# Fitting a minibinder to a Stenotrophomonas fimbrial protein

The site on this Stenotrophomonas fimbrial protein posed a mixed chemical problem. Its strands and loops set greasy side chains among hydroxyls, charges and backbone groups, and a binder had to cover the former without leaving the latter unpartnered. Every structure and binding effect here was computed, not measured.

Target sequence: MHPIRHGLCAALVFAAASLVSPAQAQSVTFNLTGEVLPGVCQFTVNNVDLGSYVATQFTGAFNGAWVNVPVQVTRCDPLITKIALRVSGLADASKTTYFRGLTGVGVELQQGIAPNTPIVPAGTTLSYTTAAGTYMLRARMAQTAATVAAGKFSAPVTITLSYN

Starting 66-residue binder: MRYVHVLFNYDADDAEQRREGRAEVRKQIRELEAAGLRLRRLRRWRTRSRDGTEFINVLMVFEERQ

Modelled complex:
Amino acid sequence: MHPIRHGLCAALVFAAASLVSPAQAQSVTFNLTGEVLPGVCQFTVNNVDLGSYVATQFTGAFNGAWVNVPVQVTRCDPLITKIALRVSGLADASKTTYFRGLTGVGVELQQGIAPNTPIVPAGTTLSYTTAAGTYMLRARMAQTAATVAAGKFSAPVTITLSYN
Amino acid sequence: MRYVHVLFNYDADDAEQRREGRAEVRKQIRELEAAGLRLRRLRRWRTRSRDGTEFINVLMVFEERQ
Repeated sequence: MHPIRHGLCAALVFAAASLVSPAQAQSVTFNLTGEVLPGVCQFTVNNVDLGSYVATQFTGAFNGAWVNVPVQVTRCDPLITKIALRVSGLADASKTTYFRGLTGVGVELQQGIAPNTPIVPAGTTLSYTTAAGTYMLRARMAQTAATVAAGKFSAPVTITLSYN
Repeated sequence: MRYVHVLFNYDADDAEQRREGRAEVRKQIRELEAAGLRLRRLRRWRTRSRDGTEFINVLMVFEERQ
């Protein structure tokens, strides 16, 4: 996972520069999509915008608001009664239990319902005793270092769906 | 017969994300084949988000070996 497009990257203010990077705004898109294969289940996850925050909000321990990330599983083969979702990705350099975003800013991911089990980049398996359904996750931008980079990023996340 | 689906995407216009996305494909194939599965299908398609970002989506389907 990498810092997102540099269209909003650091350009310093006013002097000769006609374009100023909004160093005070950071935006994360958390993107997941799905495709159907015959004889298994369909699943769909849409991209999620984690919001925008100004850099001055990152005072050392700042976290953004939680955003729901629904994982929709449908049209399962009738013999499939249980599923497992394994979620993984690249880790933040400072806090390896958070997904990588920008320098100093990661993504915290959890199950979206109680008990809100943490989901970590090294891999977390969530097991369900149902097949079809909406499986809620939640994500937020989270500060991981004292100094943060300004910019826009997406946090790619790998979902592995298995049937047992 | 057991199946495993692997799904992720990456920013099509970001060179580092393209490199990491291709590396993720190789990593998943390596790890799942070592676990006794065989790659049956690999699909890629593009989507565009509301802010104009183009993503490459990757779906891999693995099947348990007989």

Each mutant was built from, and compared with, the best design so far, called the incumbent.

## The first strand and the helix

Y3R and R43K in the binder gave a mutant predicted to bind far better than the starting design. Like the old tyrosine, Arg3 lay against target Val40 and Tyr163, but it added a hydrogen bond to the Gly39 backbone and paired backbone to backbone with Tyr163. Binder position 43 had no lasting contact either way, so the arginine seemed the likelier cause. Both swaps were kept.

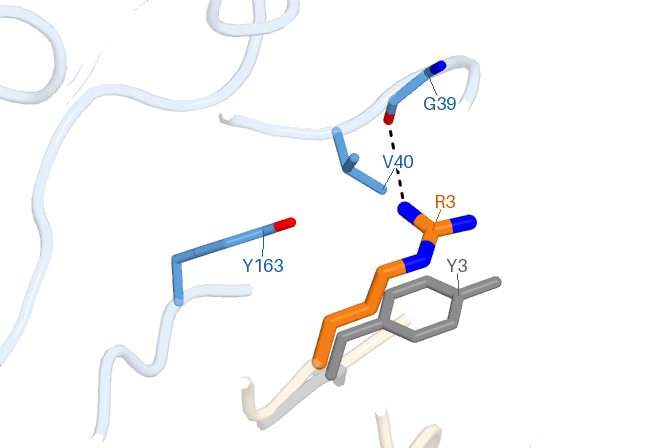
Y3R beside target Gly39, Val40 and Tyr163, with the old side chain gray, the new one orange and target residues blue. These views use one predicted model apiece and draw its polar contacts as dashes; the description keeps to bonds found in a majority of the models.

L7V and N57L, when placed in the incumbent, shifted predicted binding very unfavorably. No reliable pose emerged. Binder Leu7 had rested on target Phe43 while pairing with the Ile159 backbone, and valine may have been too short, though the swap at the noncontacting Asn57 could also have mattered.

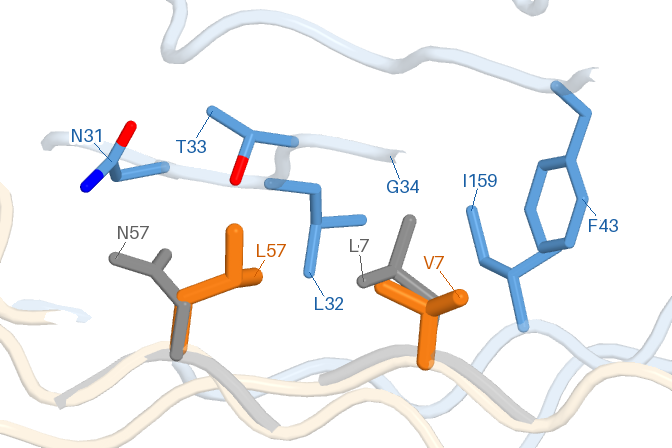
L7V and N57L overlaid on the earlier pose, with target Asn31 to Gly34, Phe43 and Ile159.

The Q17R, L32Q and R41E variant was a better predicted binder than the incumbent, and replaced it. Binder Gln17 had touched target Pro156 and hydrogen-bonded to Ser154. Arginine kept Pro156 and the Ser154 backbone, gave up the serine side chain, and reached the Gly101 backbone. Its length plausibly helped, although the other swaps, both away from the target, were not tested separately.

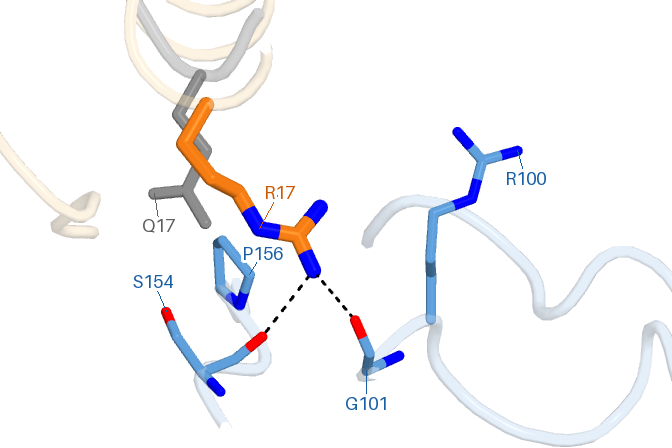
Q17R near target Arg100, Gly101, Ser154 and Pro156.

R3K, H5P and R17E likely made a far poorer binder than the incumbent. The model found no convincing placement. Binder His5 had touched target Phe43, Leu161 and Tyr163, hydrogen-bonding to that tyrosine and pairing with the Leu161 backbone. Proline lacks the amide hydrogen for such pairing, and glutamate cannot donate Arg17's hydrogen bonds.

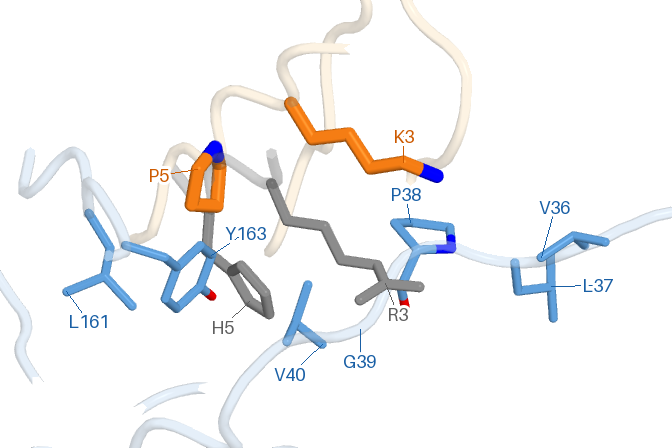
H5P and R3K beside target Val36 to Val40, Leu161 and Tyr163.

## The middle of the paired strand

Introducing H5F and L7W moved predicted binding unfavorably. Binder Phe5 kept its backbone pairing but lost target Phe43 and the hydrogen bond to Tyr163, while Trp7 exchanged Thr44 for contact with Ile159. Binder Arg3 also lost its hold on target Gly39, Val40 and the Tyr163 backbone, suggesting that the larger rings unsettled the strand.

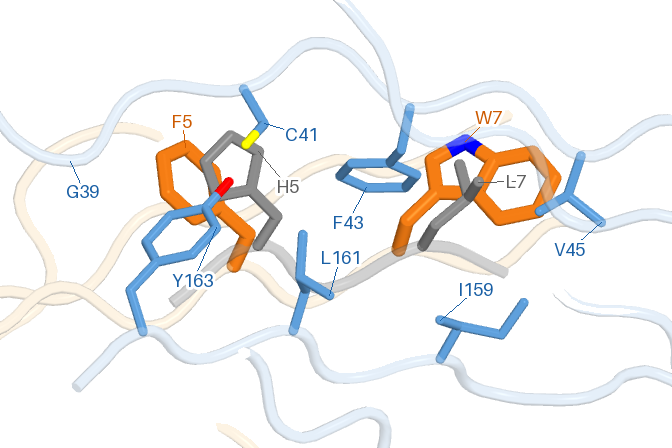
H5F and L7W among target Phe43, Val45, Ile159, Leu161 and Tyr163.

The L7F, R17D and E24Q mutant was computed to be a far worse binder than the incumbent. Binder Phe7 retained target Phe43 and Val45 but not Thr44, and Gln24 preserved the hydrogen bond to Thr158. Asp17 lost all of the arginine's contacts, perhaps because it was short and negative.

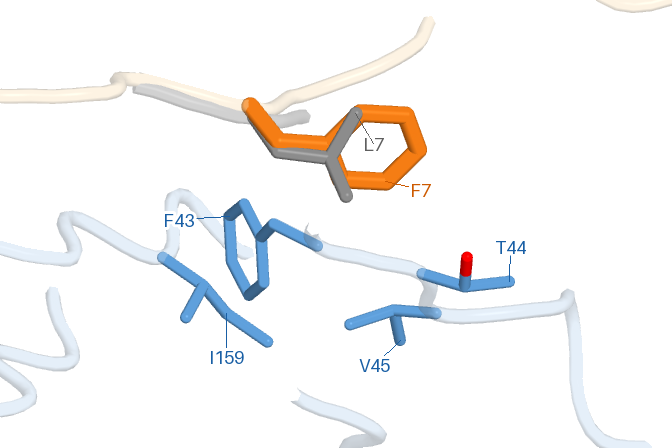
L7F beside target Phe43, Thr44, Val45 and Ile159.

H5G, F8Y and R17L in the binder were expected to leave it far poorer than the incumbent. No dependable pose was obtained. Glycine removed the ring that had met target Phe43 and Tyr163 and tends to loosen strands, while leucine could not replace Arg17's hydrogen bonds. The effect of tyrosine, where binder Phe8 had met target Thr158, remained unclear.

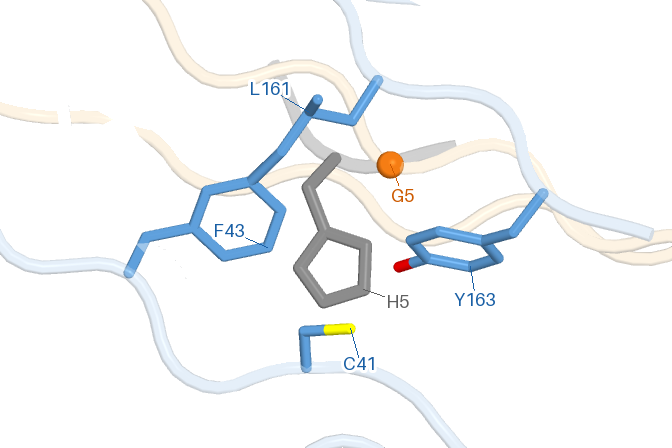
H5G near target Cys41, Phe43, Leu161 and Tyr163.

R2M, R3I and H5W, once in the incumbent, strongly weakened predicted binding. The pose shifted. Binder Ile3 held target Tyr163 but lost Val40 and the hydrogen bonds to the Pro38 and Gly39 backbone. Trp5 still hydrogen-bonded to Tyr163 yet left Phe43 for Val40, so that bond alone seemed insufficient. Binder position 2 only grazed the target throughout.

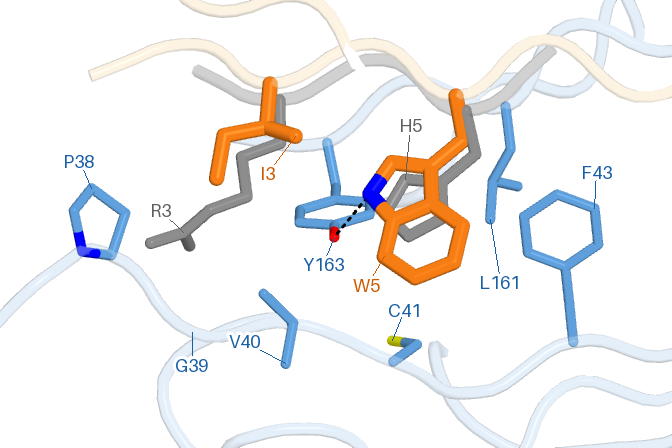
H5W and R3I beside target Pro38 to Cys41, Phe43, Leu161 and Tyr163.

## The rim and the supporting sheet

The R2K and D51V variant was about as good a predicted binder as the incumbent, which stayed. Binder Lys2 brushed the target's C-terminus much as arginine had, and Val51 gave up only a faint contact with target Lys152. Binder Glu16 gained a salt bridge with target Arg100, perhaps offset by binder Arg17 lying near that same positive charge.

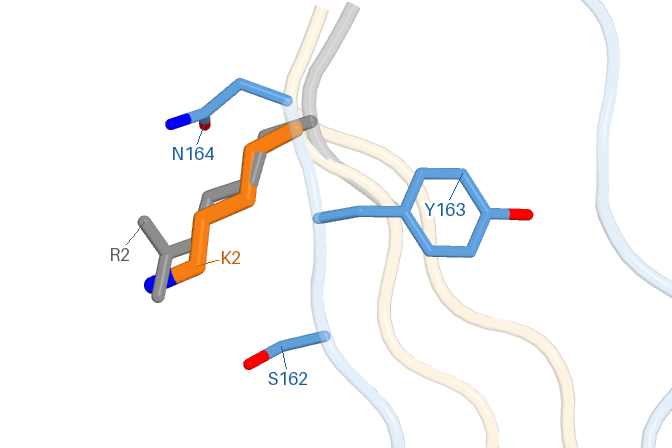
R2K near target Ser162, Tyr163 and Asn164.

F8H and R17M produced a binder likely on par with the incumbent, and were not kept. Binder Met17 held target Pro156 without the arginine's hydrogen bonds, while His8 touched Pro156 and hydrogen-bonded to Thr158. New polar contacts with target Asn47 and Lys152 may also have compensated. Arg17 thus appeared replaceable, at least in this combination.

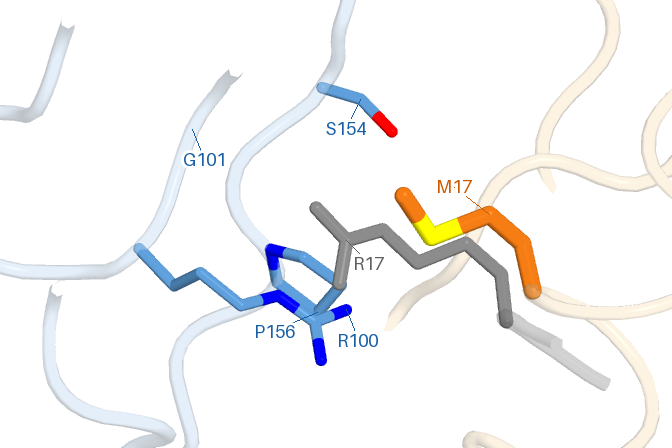
R17M near target Arg100, Gly101, Ser154 and Pro156.

R40V and V61N, when placed in the incumbent, shifted predicted binding favorably, and both were carried forward. These positions lay in the binder's second and third strands and made no persistent target contact before or after. The contacts did not explain the gain.

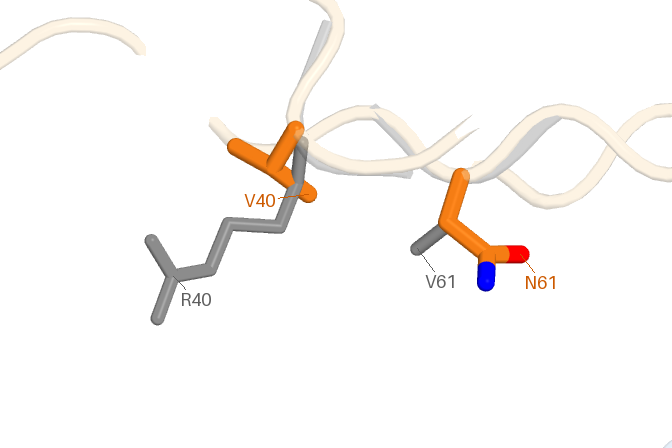
R40V and V61N, with no target residue close enough to be drawn.

The E20K and T53I mutant was modelled as a far worse binder than the incumbent. Binder Glu20 had formed a salt bridge with target Arg100. Lysine still touched Leu90 but set a positive charge beside that arginine. Binder Ile53 lost threonine's hydrogen bond and packing with target Lys152. Both of the target's positive residues lost a partner, which probably accounted for the decline.

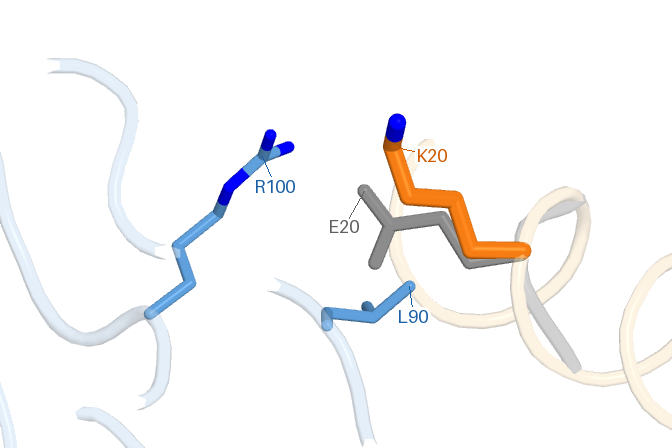
E20K beside target Leu90 and Arg100, with the old binder overlaid on the new pose.

## The binder's N-terminal strand and the target's loops

M1L, R3F and F8Y likely yielded a poorer binder than the incumbent. Binder Leu1 remained marginal, and Tyr8 spread from target Thr158 onto Pro156 and Val157. Phe3 kept Val40 and Tyr163 but could not hydrogen-bond to the Pro38 and Gly39 backbone, a loss that the added packing apparently did not repay.

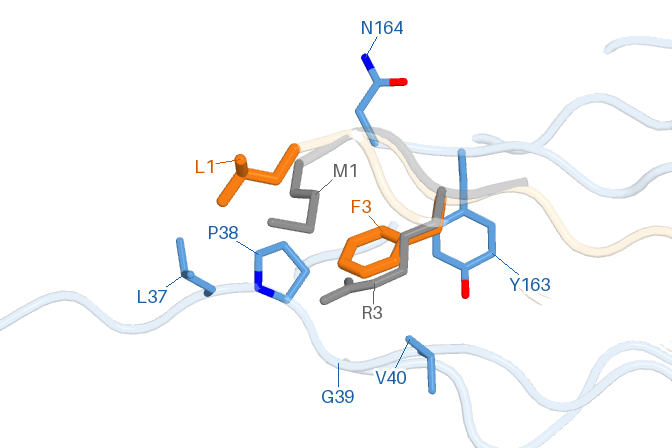
R3F and M1L near target Leu37 to Val40, Tyr163 and Asn164.

Adding H5I and N9E to the incumbent shifted predicted binding sharply for the worse. The binder sat differently. Its Ile5 lost target Phe43 and the hydrogen bond to Tyr163, and Glu9 left a hydrogen bond with target Asn47 to lie against Asn31. Binder Arg3 released the Pro38 and Gly39 backbone, and a new salt bridge from binder Lys43 to target Glu35 seemed inadequate compensation.

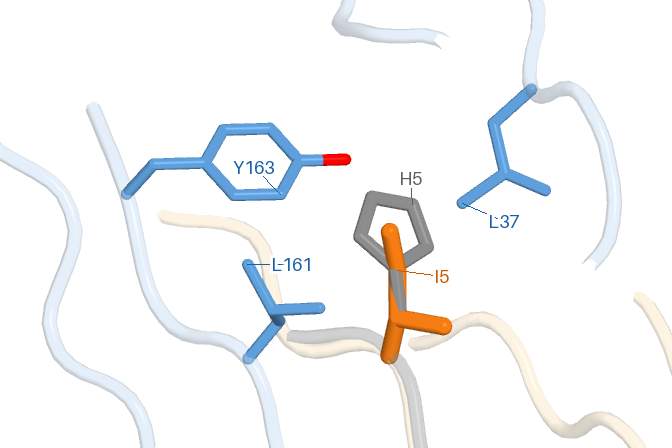
H5I near target Leu37, Leu161 and Tyr163, with the old binder overlaid on the new pose.

The R3W and T53W variant was a worse predicted binder than the incumbent. Both tryptophans preserved packing, binder Trp3 against target Val40 and Tyr163 and Trp53 against Lys152, but both lost the old side chains' hydrogen bonds. Binder Asp51 also approached the like-charged target Asp49. Bulk appeared a poor substitute for polar pairing.

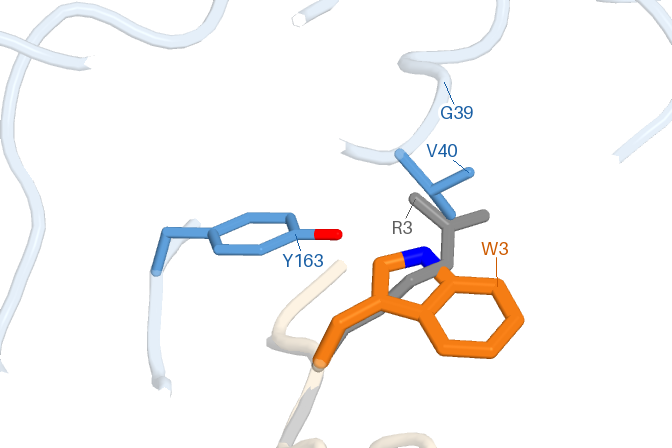
R3W beside target Gly39, Val40 and Tyr163, with the old binder overlaid on the new pose.

V4L and R17I in the binder were predicted to make it far poorer than the incumbent. No trustworthy pose resulted. Binder Val4 had rested against target Ser162, and leucine favors strands less. Isoleucine could not make Arg17's hydrogen bonds, but methionine had been tolerated without them, so its branched shape or the accompanying swap may have been responsible.

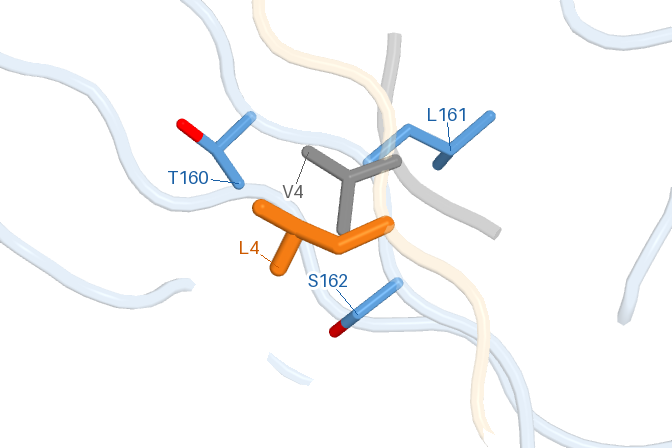
V4L beside target Thr160, Leu161 and Ser162.

## The whole interface

The best design carried Y3R, Q17R, L32Q, R40V, R41E, R43K and V61N. It had a confidently modelled interface and was predicted to bind far better than the start.

Final sequence: MRRVHVLFNYDADDAERRREGRAEVRKQIREQEAAGLRLVELKRWRTRSRDGTEFINVLMNFEERQ

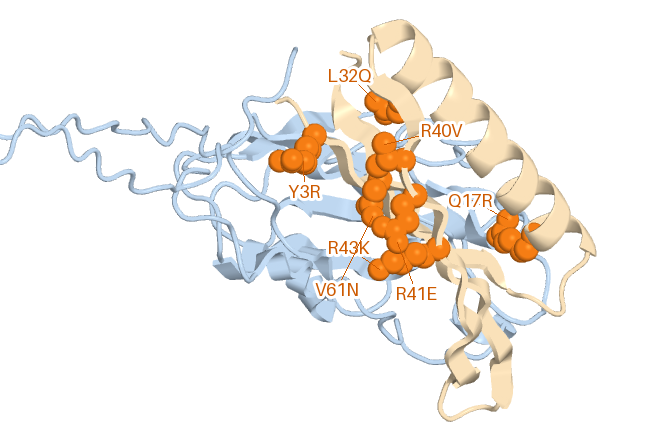
The final complex, with the target pale blue, the binder pale orange and side chains that differ from the start as orange spheres.

The predictions favored a binder strand paired with the backbone of target Ile159, Leu161 and Tyr163. Along it, they preferred binder Arg3, able both to pack and to hydrogen-bond to the target's Pro38 and Gly39 backbone; His5, a compact polar ring between target Phe43 and Tyr163; and Leu7, a medium-sized hydrophobe over target Phe43 to Val45.

Beyond the strand, they favored a long, unbranched side chain at binder position 17 against target Pro156, either arginine or, alongside His8, methionine. They also favored binder Glu20 opposite target Arg100 and hydrogen-bonding Thr53 beside target Lys152.

Mutants fared worse in the models with hydrophobes at binder positions 3 or 53, any tested replacement of His5 or Leu7, acidic or branched residues at 17, or a positive charge at 20. Because the swaps always came in groups, each of these preferences remained an inference.